Target, sirohydrochlorin cobaltochelatase from Peptococcus (possibly one domain of it): MNNTAVVILGHGSRRSEGQVTVTQTADRYRQNHPEYRTAYAFMEFVEPTLPQITAELYEDGIRVFYVVPLFLSMGTHCAKHMPEMIATLRQGYPDAEFLLAPPLGADPLLCTIVEKRVQSLASDRSERGEERHDSDATL

Starting antibody Fv: VH: EVQLVQSGAEVKKPGSSVKVSCKASGGRISSRVINWVRQAPGQGLEWMGGIFAKFDMINYAQKFQGRVTITADESTSTAYMELSSLRSEDTAVYFCARFSYLSNRTSEIWGQGTMVTVSS VL: QSVLTQPPSASGTPGLRVTISCSGSSSNIGSYDVNWYQHLPGTAPKLLIHSDDQRASGVPDRFSGSKSGTSASLAISGLQSEDEADYYCAASAGPDVGVVFGGGTKLTVL

Predicted complex (target, then binder):
């Protein structure tokens, strides 16, 4: 695993909230999986880009790259551009191996996340119901 | 270790151009992004642009778009920054650098700087 | 007009602690790692702190960094006369803007 990196790959956007999700996910994965070198990168608009982080990791001796897209679907742009970018990296680093995971998609764990969100809303509604019972006379 | 060595100081007239070189030793200029940063007297650091020559990827800061040209020559392991239509406010020390984006290990390499003075 | 805002100057007493602030936005400090540089006139900038709070190789442990929301801070404890320098924060702001630096803080040790 000393020559293996996990690259959490975001789409990139000019909105900061998207970038934070990628960097926080990478930080959490790094903490839970110290056997890998974990980094993040973006497809567009924001640095580091996938080529930039690849160059730095390669200098550090990384030769196996697990590229994990952190988005629900590829979309037309990502479905075309991501394989092209991976092909470019393979040509630029012929002694390295690049493995591209599918995007998160409809992974069953997403349903677990949805349930957590529903439970949080239900809890908020119960608290509002208690406040609403006391204060709804004014609203 | 990789080192970046820049060309010497230059004195230029307004309206002319300057081309600063940045030679890599101990590694290839194309293996990483080479960034250009300047510092005018009494002012902070200002990013101008960068080149990843391995993949022909070049980015310029919007402020300098149209006046700056960044190139690299792999055979001499040298990057270049050319700034045209010079003005007195372009008087600055110009640096090339390899930035690092890794969170657990950072190794940045900076050139020694090149003073460019623009005066009539 | 720096995108990242730093006080233009700071001062401290030898042996005590000084803090230098860096204020940005969600599009830079809020989204990306913050670096801190020490700059002595006539030399290249020296990286002190990377990844918000990680000391670069060879940097004394009296230097520390932190980040909260869209603000970052460099702290220097046990202040020494050789710490007199300019200090810059930096963060990425995307490919259209690139790396942005703060305006710098001139630290005087008295």

The site centers on a helix bearing the target's Pro51, Ile53, Glu56 and Glu59, met by the heavy chain, and the loop from Phe45 to Thr49, approached by both chains. Residues are numbered sequentially along each chain, and those with no chain label are the target's. Every structure here, and every gain, loss or tie, is computed rather than measured. Each mutant is built on and compared with the template, the best design so far.

What happens with heavy-chain L102V and light-chain G94S? Predicted affinity decreases sharply. Heavy-chain Leu102, in CDR-H3, rests against Ile53, Glu56 and Leu57, while light-chain Gly94, in CDR-L3, only grazes Phe45 and Val46. The shorter valine may not reach that largely hydrophobic patch, but the mutant has no reliable pose in which to check.

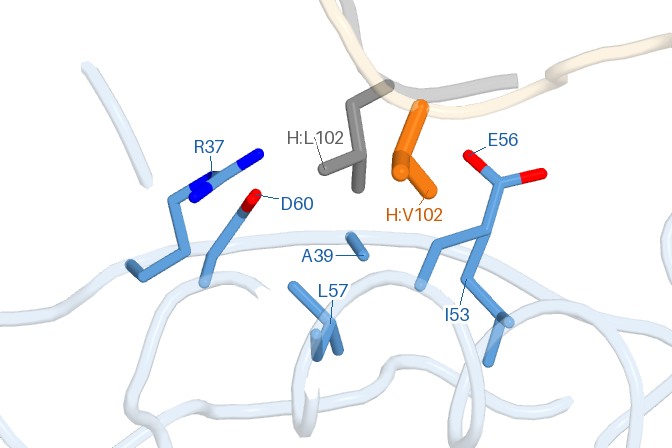
Heavy-chain L102V beside Ile53, Glu56 and Leu57, with the old side chain gray, the new one orange and target residues blue. Here and below, any dashes link polar atoms that lie close in one sampled model; only those that persist from model to model count as bonds in the text.

How do heavy-chain R32Y and Y101R fare together? They score far below the template. In CDR-H1, heavy-chain Arg32 forms a salt bridge with Glu59, which tyrosine cannot do. Heavy-chain Tyr101, in CDR-H3, lies against Glu47 and Pro48 and hydrogen-bonds to Glu47, and arginine lacks its ring. No dependable placement emerges, and either edit could be responsible.

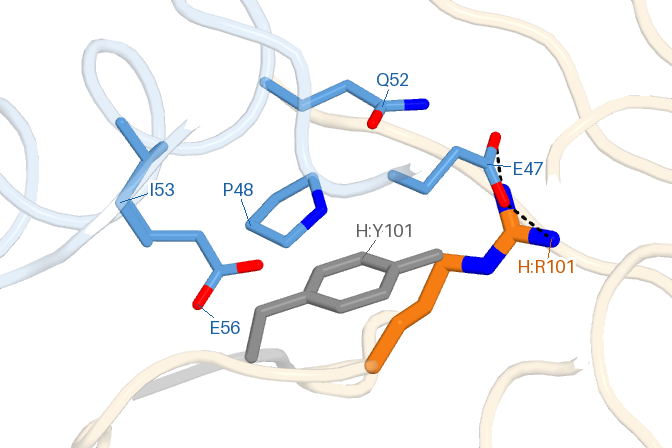
Heavy-chain Y101R near Glu47, Pro48 and Glu56.

What about heavy-chain R32E with K54L? The pair is predicted to impair binding severely. Glutamate puts a negative charge where heavy-chain Arg32 meets Glu56 and Glu59, inviting repulsion. In CDR-H2, heavy-chain Lys54 hydrogen-bonds to the Gly92 backbone and leans on Tyr93, and leucine's side chain cannot supply that bond. With the new pose uncertain, both explanations are inferences.

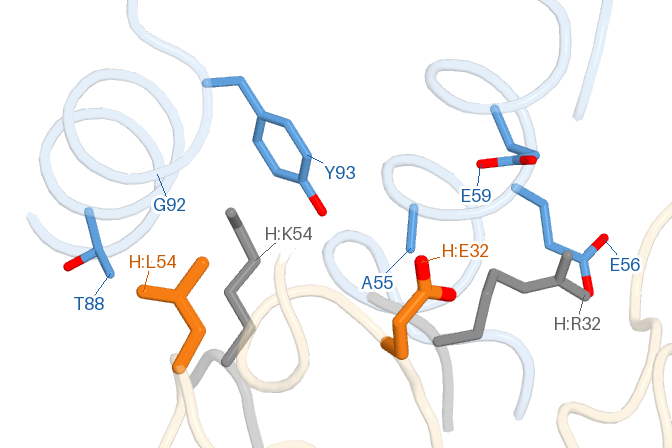
Heavy-chain R32E and K54L with Glu56, Glu59, Gly92 and Tyr93.

Where do heavy-chain F55I and light-chain D96L leave the design? It is much less likely to bind, by the model. The CDR-H2 ring of heavy-chain Phe55 sits among Pro51, Thr88, Leu89, Gly92 and Tyr93, a surface isoleucine may be too small to cover. In CDR-L3, leucine cannot keep the salt bridge between light-chain Asp96 and Arg14. The mutant finds no convincing pose.

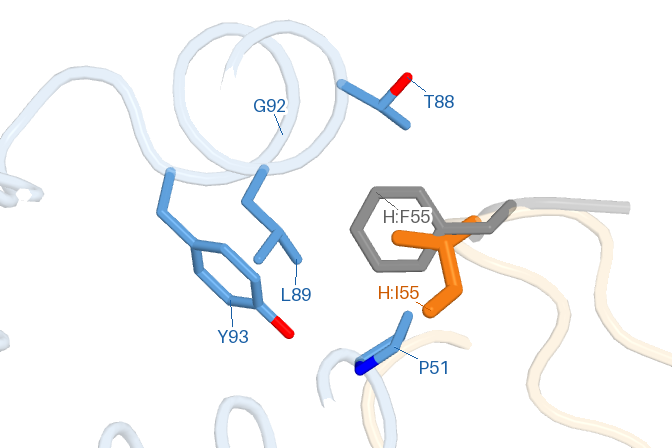
Heavy-chain F55I among Pro51, Thr88, Leu89, Gly92 and Tyr93, with the mutant laid onto the earlier pose.

What follows from heavy-chain F99Y and L102I, both in CDR-H3? The mutant comes out behind in the prediction. Heavy-chain residue 99 merely brushes Glu56 before and after. Heavy-chain Ile102 keeps leucine's neighbors and adds a backbone hydrogen bond to Glu56. However, the pose shifts: heavy-chain Arg32 loses its packing against Ala55 and Glu59, and heavy-chain Arg98 loses its salt bridge to Glu59. Those losses may outweigh the gains.

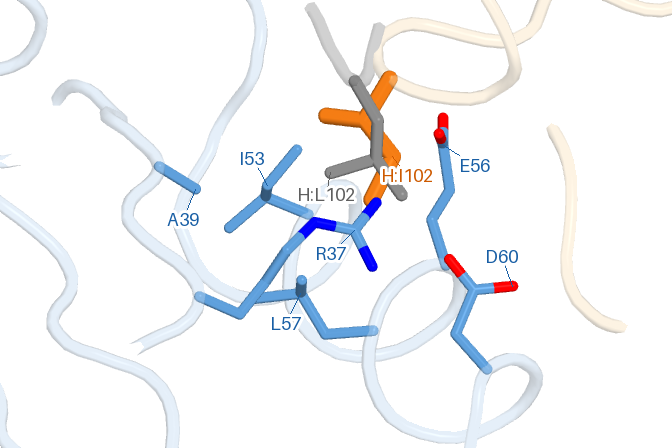
Heavy-chain L102I beside Ile53, Glu56 and Leu57.

How does the model treat heavy-chain K54E with light-chain G30R? Predicted affinity decreases. Light-chain Arg30, in CDR-L1, settles against Val20, which glycine hardly reaches. Heavy-chain Glu54, though, loses lysine's hold on Gly92 and Tyr93, and neighboring heavy-chain Phe55 slips off Gly92. A likely reason is that glutamate cannot donate a hydrogen bond to a backbone carbonyl.

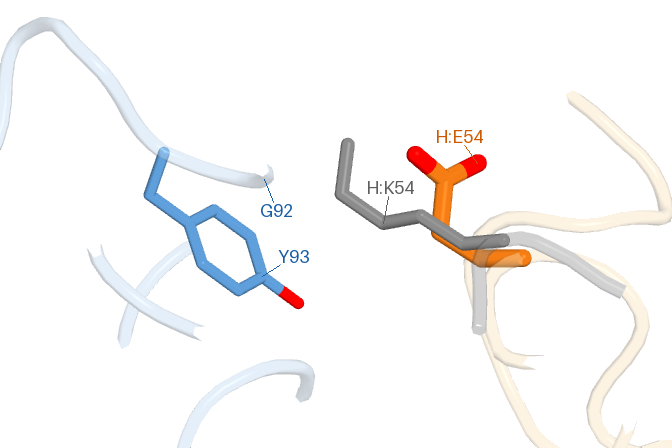
Heavy-chain K54E near Gly92 and Tyr93.

What is the effect of heavy-chain F52S and L102H? The mutant falls far behind in the prediction. Heavy-chain Phe52, in CDR-H2, covers Pro51 and Ala55, and serine offers little surface in its place. Histidine brings a polar ring to the patch at Ile53 and Leu57. Both edits plausibly weaken hydrophobic packing, though there is no trustworthy pose to inspect.

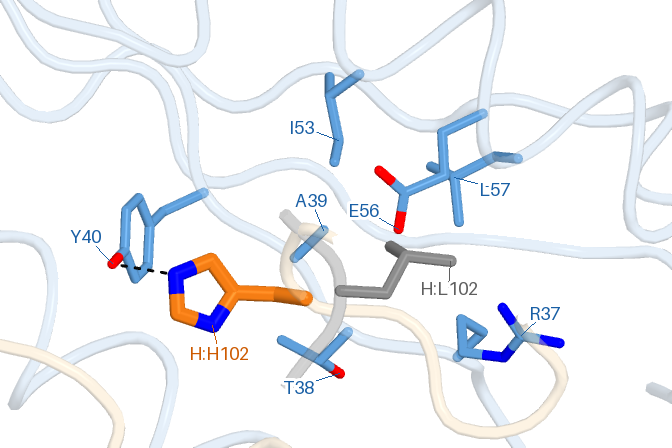
Heavy-chain L102H near Ile53, Glu56 and Leu57.

And heavy-chain S31K with light-chain D96Y? This mutant scores below the template. In CDR-H1, heavy-chain Ser31 skims Ala55 and Glu59, while the lysine only skims Ala55 and finds no acidic partner. Light-chain Tyr96 gives up the salt bridge to Arg14 and makes no lasting contact instead, which may account for the decline.

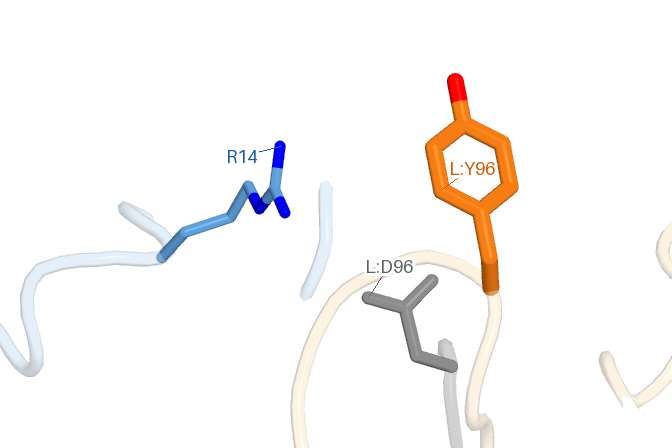
Light-chain D96Y near Arg14.

What do light-chain Y32L and V97M do? They are predicted to improve binding. In CDR-L1, light-chain Leu32 keeps tyrosine's contacts with Gln19 and Val46 and also reaches Phe42. In CDR-L3, light-chain Met97 lies along Phe45, Val46, Glu47 and Thr49, where valine has no stable contact. Light-chain Ser31 and Ser92 gain hydrogen bonds with Thr23 and the Glu47 backbone, respectively. A closer hydrophobic fit seems likely, though credit cannot be divided between the edits. Both carry forward in the new template.

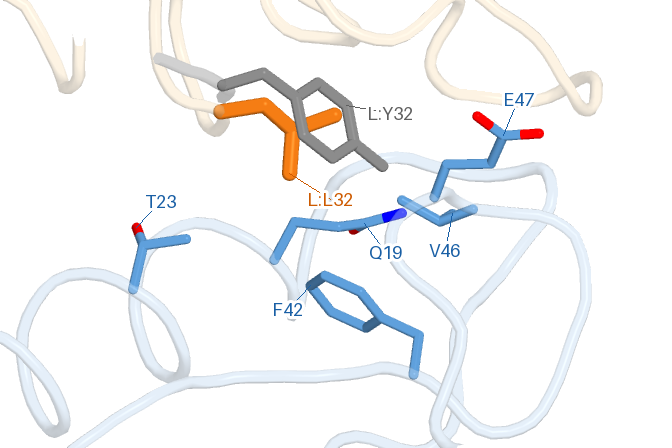
Light-chain Y32L among Gln19, Phe42 and Val46.

How does this template respond to heavy-chain V33L and Y101K? Predicted affinity decreases steeply. Heavy-chain Val33, in CDR-H1, fits against Gln52, but leucine makes only glancing contact. Heavy-chain Lys101 gains a salt bridge to Glu47 yet loses the ring's packing against Pro48, and the light-chain Ser92 bond to Glu47 disappears. Pairing charges apparently does not make up for the lost fit.

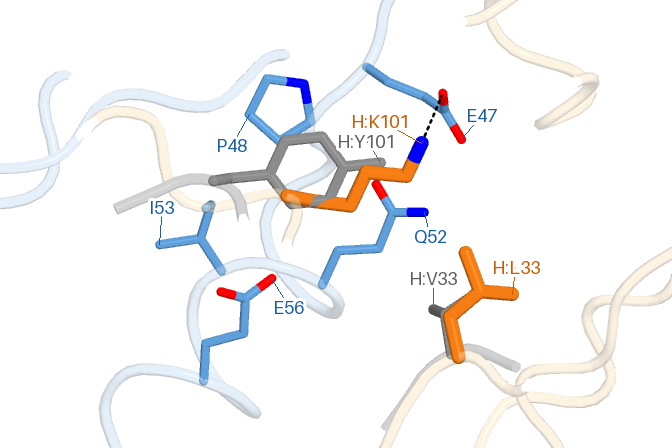
Heavy-chain Y101K and V33L with Glu47, Pro48 and Gln52.

What comes of heavy-chain Y101H with light-chain S26R? Predicted affinity is about unchanged, so the template stays. Heavy-chain His101 keeps a ring against Pro48 and the backbone bond to Glu56, while its side chain hydrogen-bonds to Glu56 instead of Glu47. In CDR-L1, light-chain Arg26 loses serine's bond to Ser16. Either both edits are tolerated or their effects cancel.

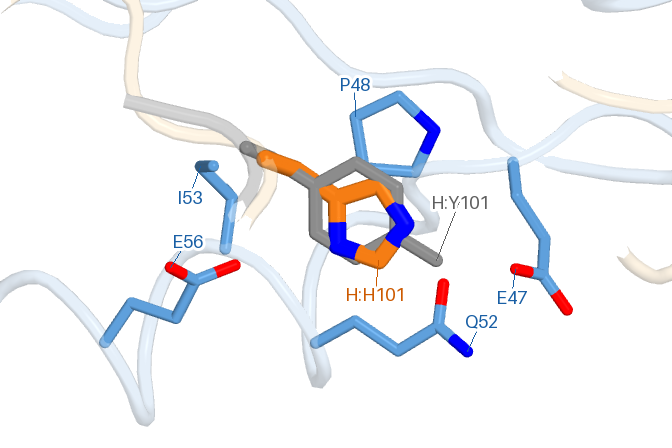
Heavy-chain Y101H near Glu47, Pro48 and Glu56.

How do heavy-chain R32K and R98N compare with the template? The mutant is less likely to bind, by the model. Heavy-chain Arg32 now bridges both Glu56 and Glu59, whereas lysine keeps only the Glu59 bridge and loses the packing. In CDR-H3, neutral heavy-chain Asn98 cannot replace arginine's salt bridge to Glu59. Heavy-chain Arg105 picks up Glu56, but this seems too little to compensate.

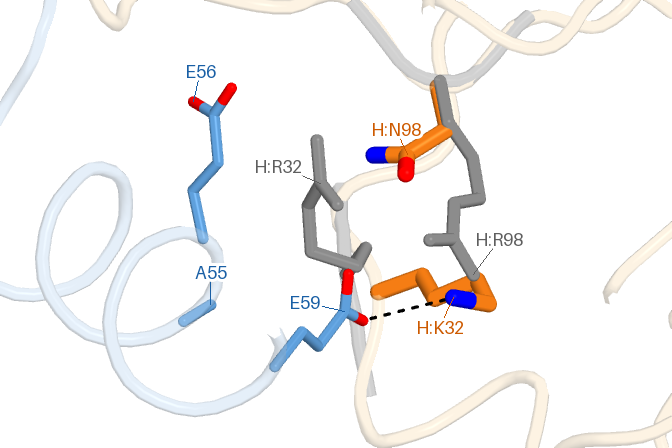
Heavy-chain R32K and R98N facing Ala55, Glu56 and Glu59.

What results from heavy-chain Y101F and light-chain G94S? Predicted affinity increases. Heavy-chain Phe101 has no hydroxyl to bond with Glu47, but it presses against both Glu47 and Pro48 and keeps the backbone bond to Glu56. Light-chain Ser94, like the glycine, makes only faint contact. Light-chain Ala93 gains a backbone-to-backbone hydrogen bond with Glu47 and heavy-chain Ser107 bonds to Glu56, while light-chain Met97 leaves Phe45 and Val46.

Both edits enter the template, and their separate contributions are unknown. The presence of light-chain G94S here does cast suspicion on heavy-chain L102V in the first mutant, although the backgrounds differ.

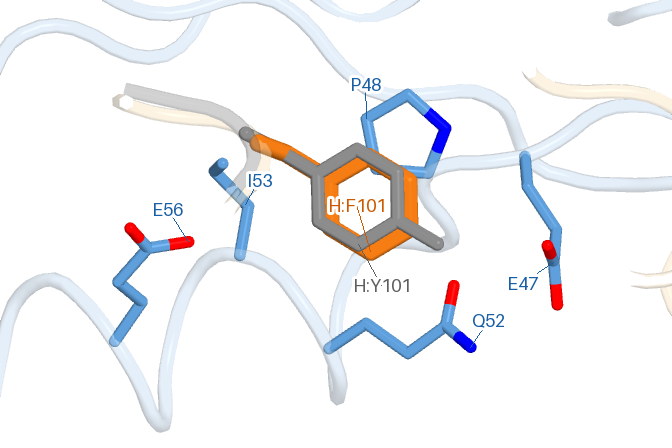
Heavy-chain Y101F beside Glu47, Pro48 and Glu56.

What happens with light-chain Q54E and P95E? The mutant scores level with the template and is not kept. Light-chain residue 54, in CDR-L2, has no persistent target contact either way. In CDR-L3, light-chain Glu95 gives up proline's packing along Phe45, Val46 and Glu47 and only brushes Arg14 and Phe45. Light-chain Met97 moves onto Phe45 and Glu47, perhaps making up the difference.

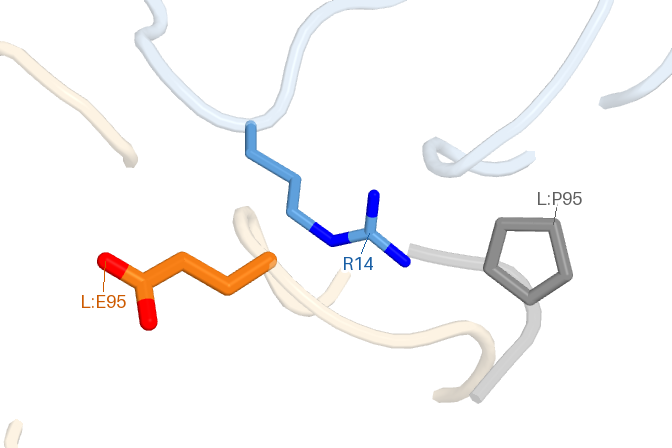
Light-chain P95E near Arg14, with the old binder laid onto the new pose.

Where do heavy-chain S31Y and F101W land? They come out far behind in the prediction. Tyrosine adds bulk where heavy-chain Ser31 just reaches Ala55 and Glu59, and tryptophan enlarges the ring against Glu47 and Pro48. Crowding at either place is plausible, but the model offers no firm pose to confirm it.

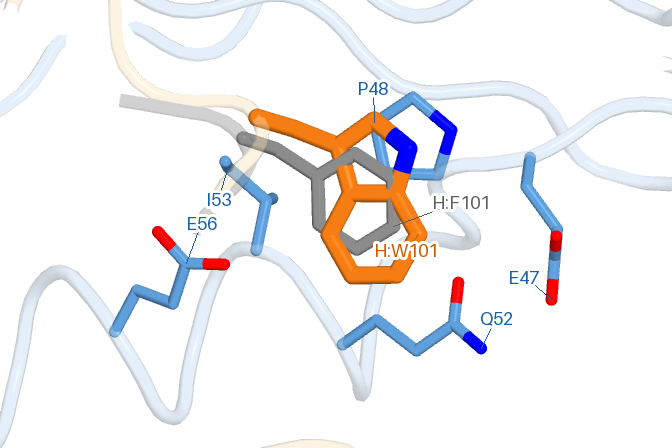
Heavy-chain F101W near Glu47, Pro48 and Glu56.

How about heavy-chain S107G with light-chain S94Y? Predicted binding holds roughly steady, and the template remains. Light-chain Tyr94 reaches much farther than serine, hydrogen-bonding to the backbone of Ser13, Arg14 and Arg15 and resting against Gln19 and Val46. In CDR-H3, heavy-chain Gly107 loses serine's bond to Glu56, and light-chain Ala93 loses its bond to Glu47. Gains and losses may simply balance.

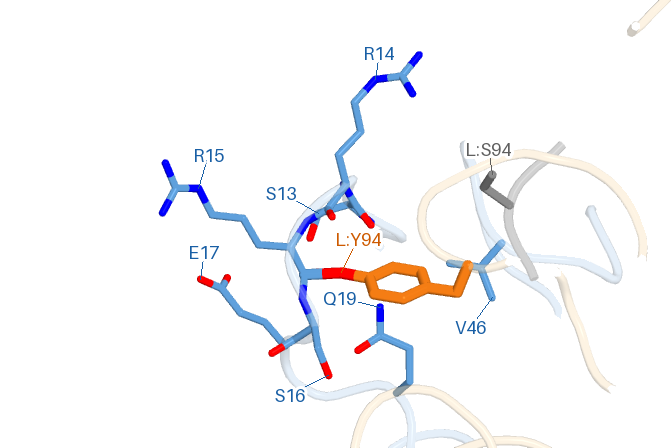
Light-chain S94Y with Ser13, Arg14, Arg15, Gln19 and Val46, the old binder laid onto the new pose.

And if light-chain S94Y is paired with heavy-chain K54N? The combination is predicted to impair binding. Light-chain Tyr94 again bonds to the target backbone, here at Ser13, Arg14 and Ser16. Heavy-chain Asn54 loses Gly92 and Tyr93, and heavy-chain Phe55 comes off Gly92, just as with heavy-chain K54E. Asparagine can donate a hydrogen bond but may be too short. The repeated pattern points toward the loss of lysine, without isolating it.

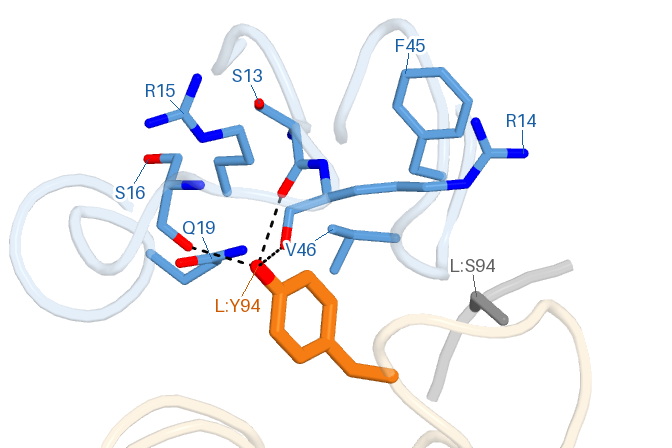
Light-chain S94Y with Ser13, Arg14, Ser16 and Val46, the old binder laid onto the new pose.

The best design overall carries heavy-chain Y101F and light-chain Y32L, G94S and V97M. It scores far above the start in the prediction, and its modelled interface is moderately confident.

Final design: VH: EVQLVQSGAEVKKPGSSVKVSCKASGGRISSRVINWVRQAPGQGLEWMGGIFAKFDMINYAQKFQGRVTITADESTSTAYMELSSLRSEDTAVYFCARFSFLSNRTSEIWGQGTMVTVSS VL: QSVLTQPPSASGTPGLRVTISCSGSSSNIGSLDVNWYQHLPGTAPKLLIHSDDQRASGVPDRFSGSKSGTSASLAISGLQSEDEADYYCAASASPDMGVVFGGGTKLTVL

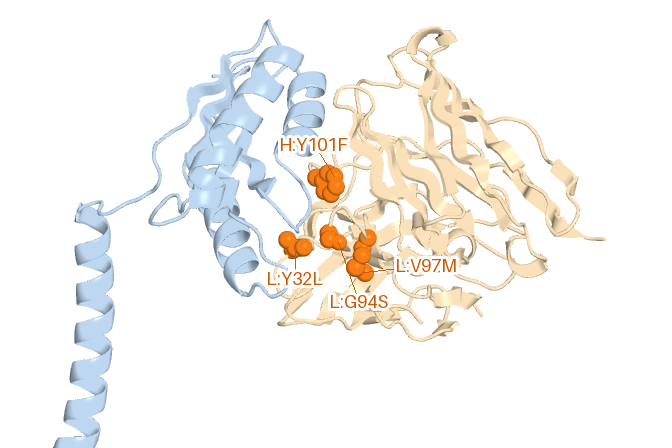
The whole final complex, with the target pale blue, the binder pale orange and side chains that differ from the start as orange spheres.

What, then, does this target want? With every edit tested in a pair, the evidence for any single position is indirect. Along the acidic helix, the predictions favor arginine at heavy-chain 32 and 98 to meet Glu56 and Glu59, and leucine at heavy-chain 102 against Ile53 and Leu57. They favor phenylalanine at heavy-chain 52 and 55 around Pro51, with a long hydrogen-bond donor, lysine, at heavy-chain 54 for the Gly92 backbone.

Near the loop from Phe45 to Thr49, they favor a modest ring at heavy-chain 101, with phenylalanine in the best design and histidine apparently tolerated. Leucine at light-chain 32 fits against Phe42 and Val46, accompanied by methionine at light-chain 97. Light-chain 26, 94 and 95 look more forgiving.

The predictions argue against removing the basic residues facing Glu59, shrinking the hydrophobic anchors or making them polar, and replacing heavy-chain Lys54 or light-chain Asp96. They also disfavor a long basic side chain or tryptophan at heavy-chain 101, where a well-sized ring appears to matter more than a new salt bridge.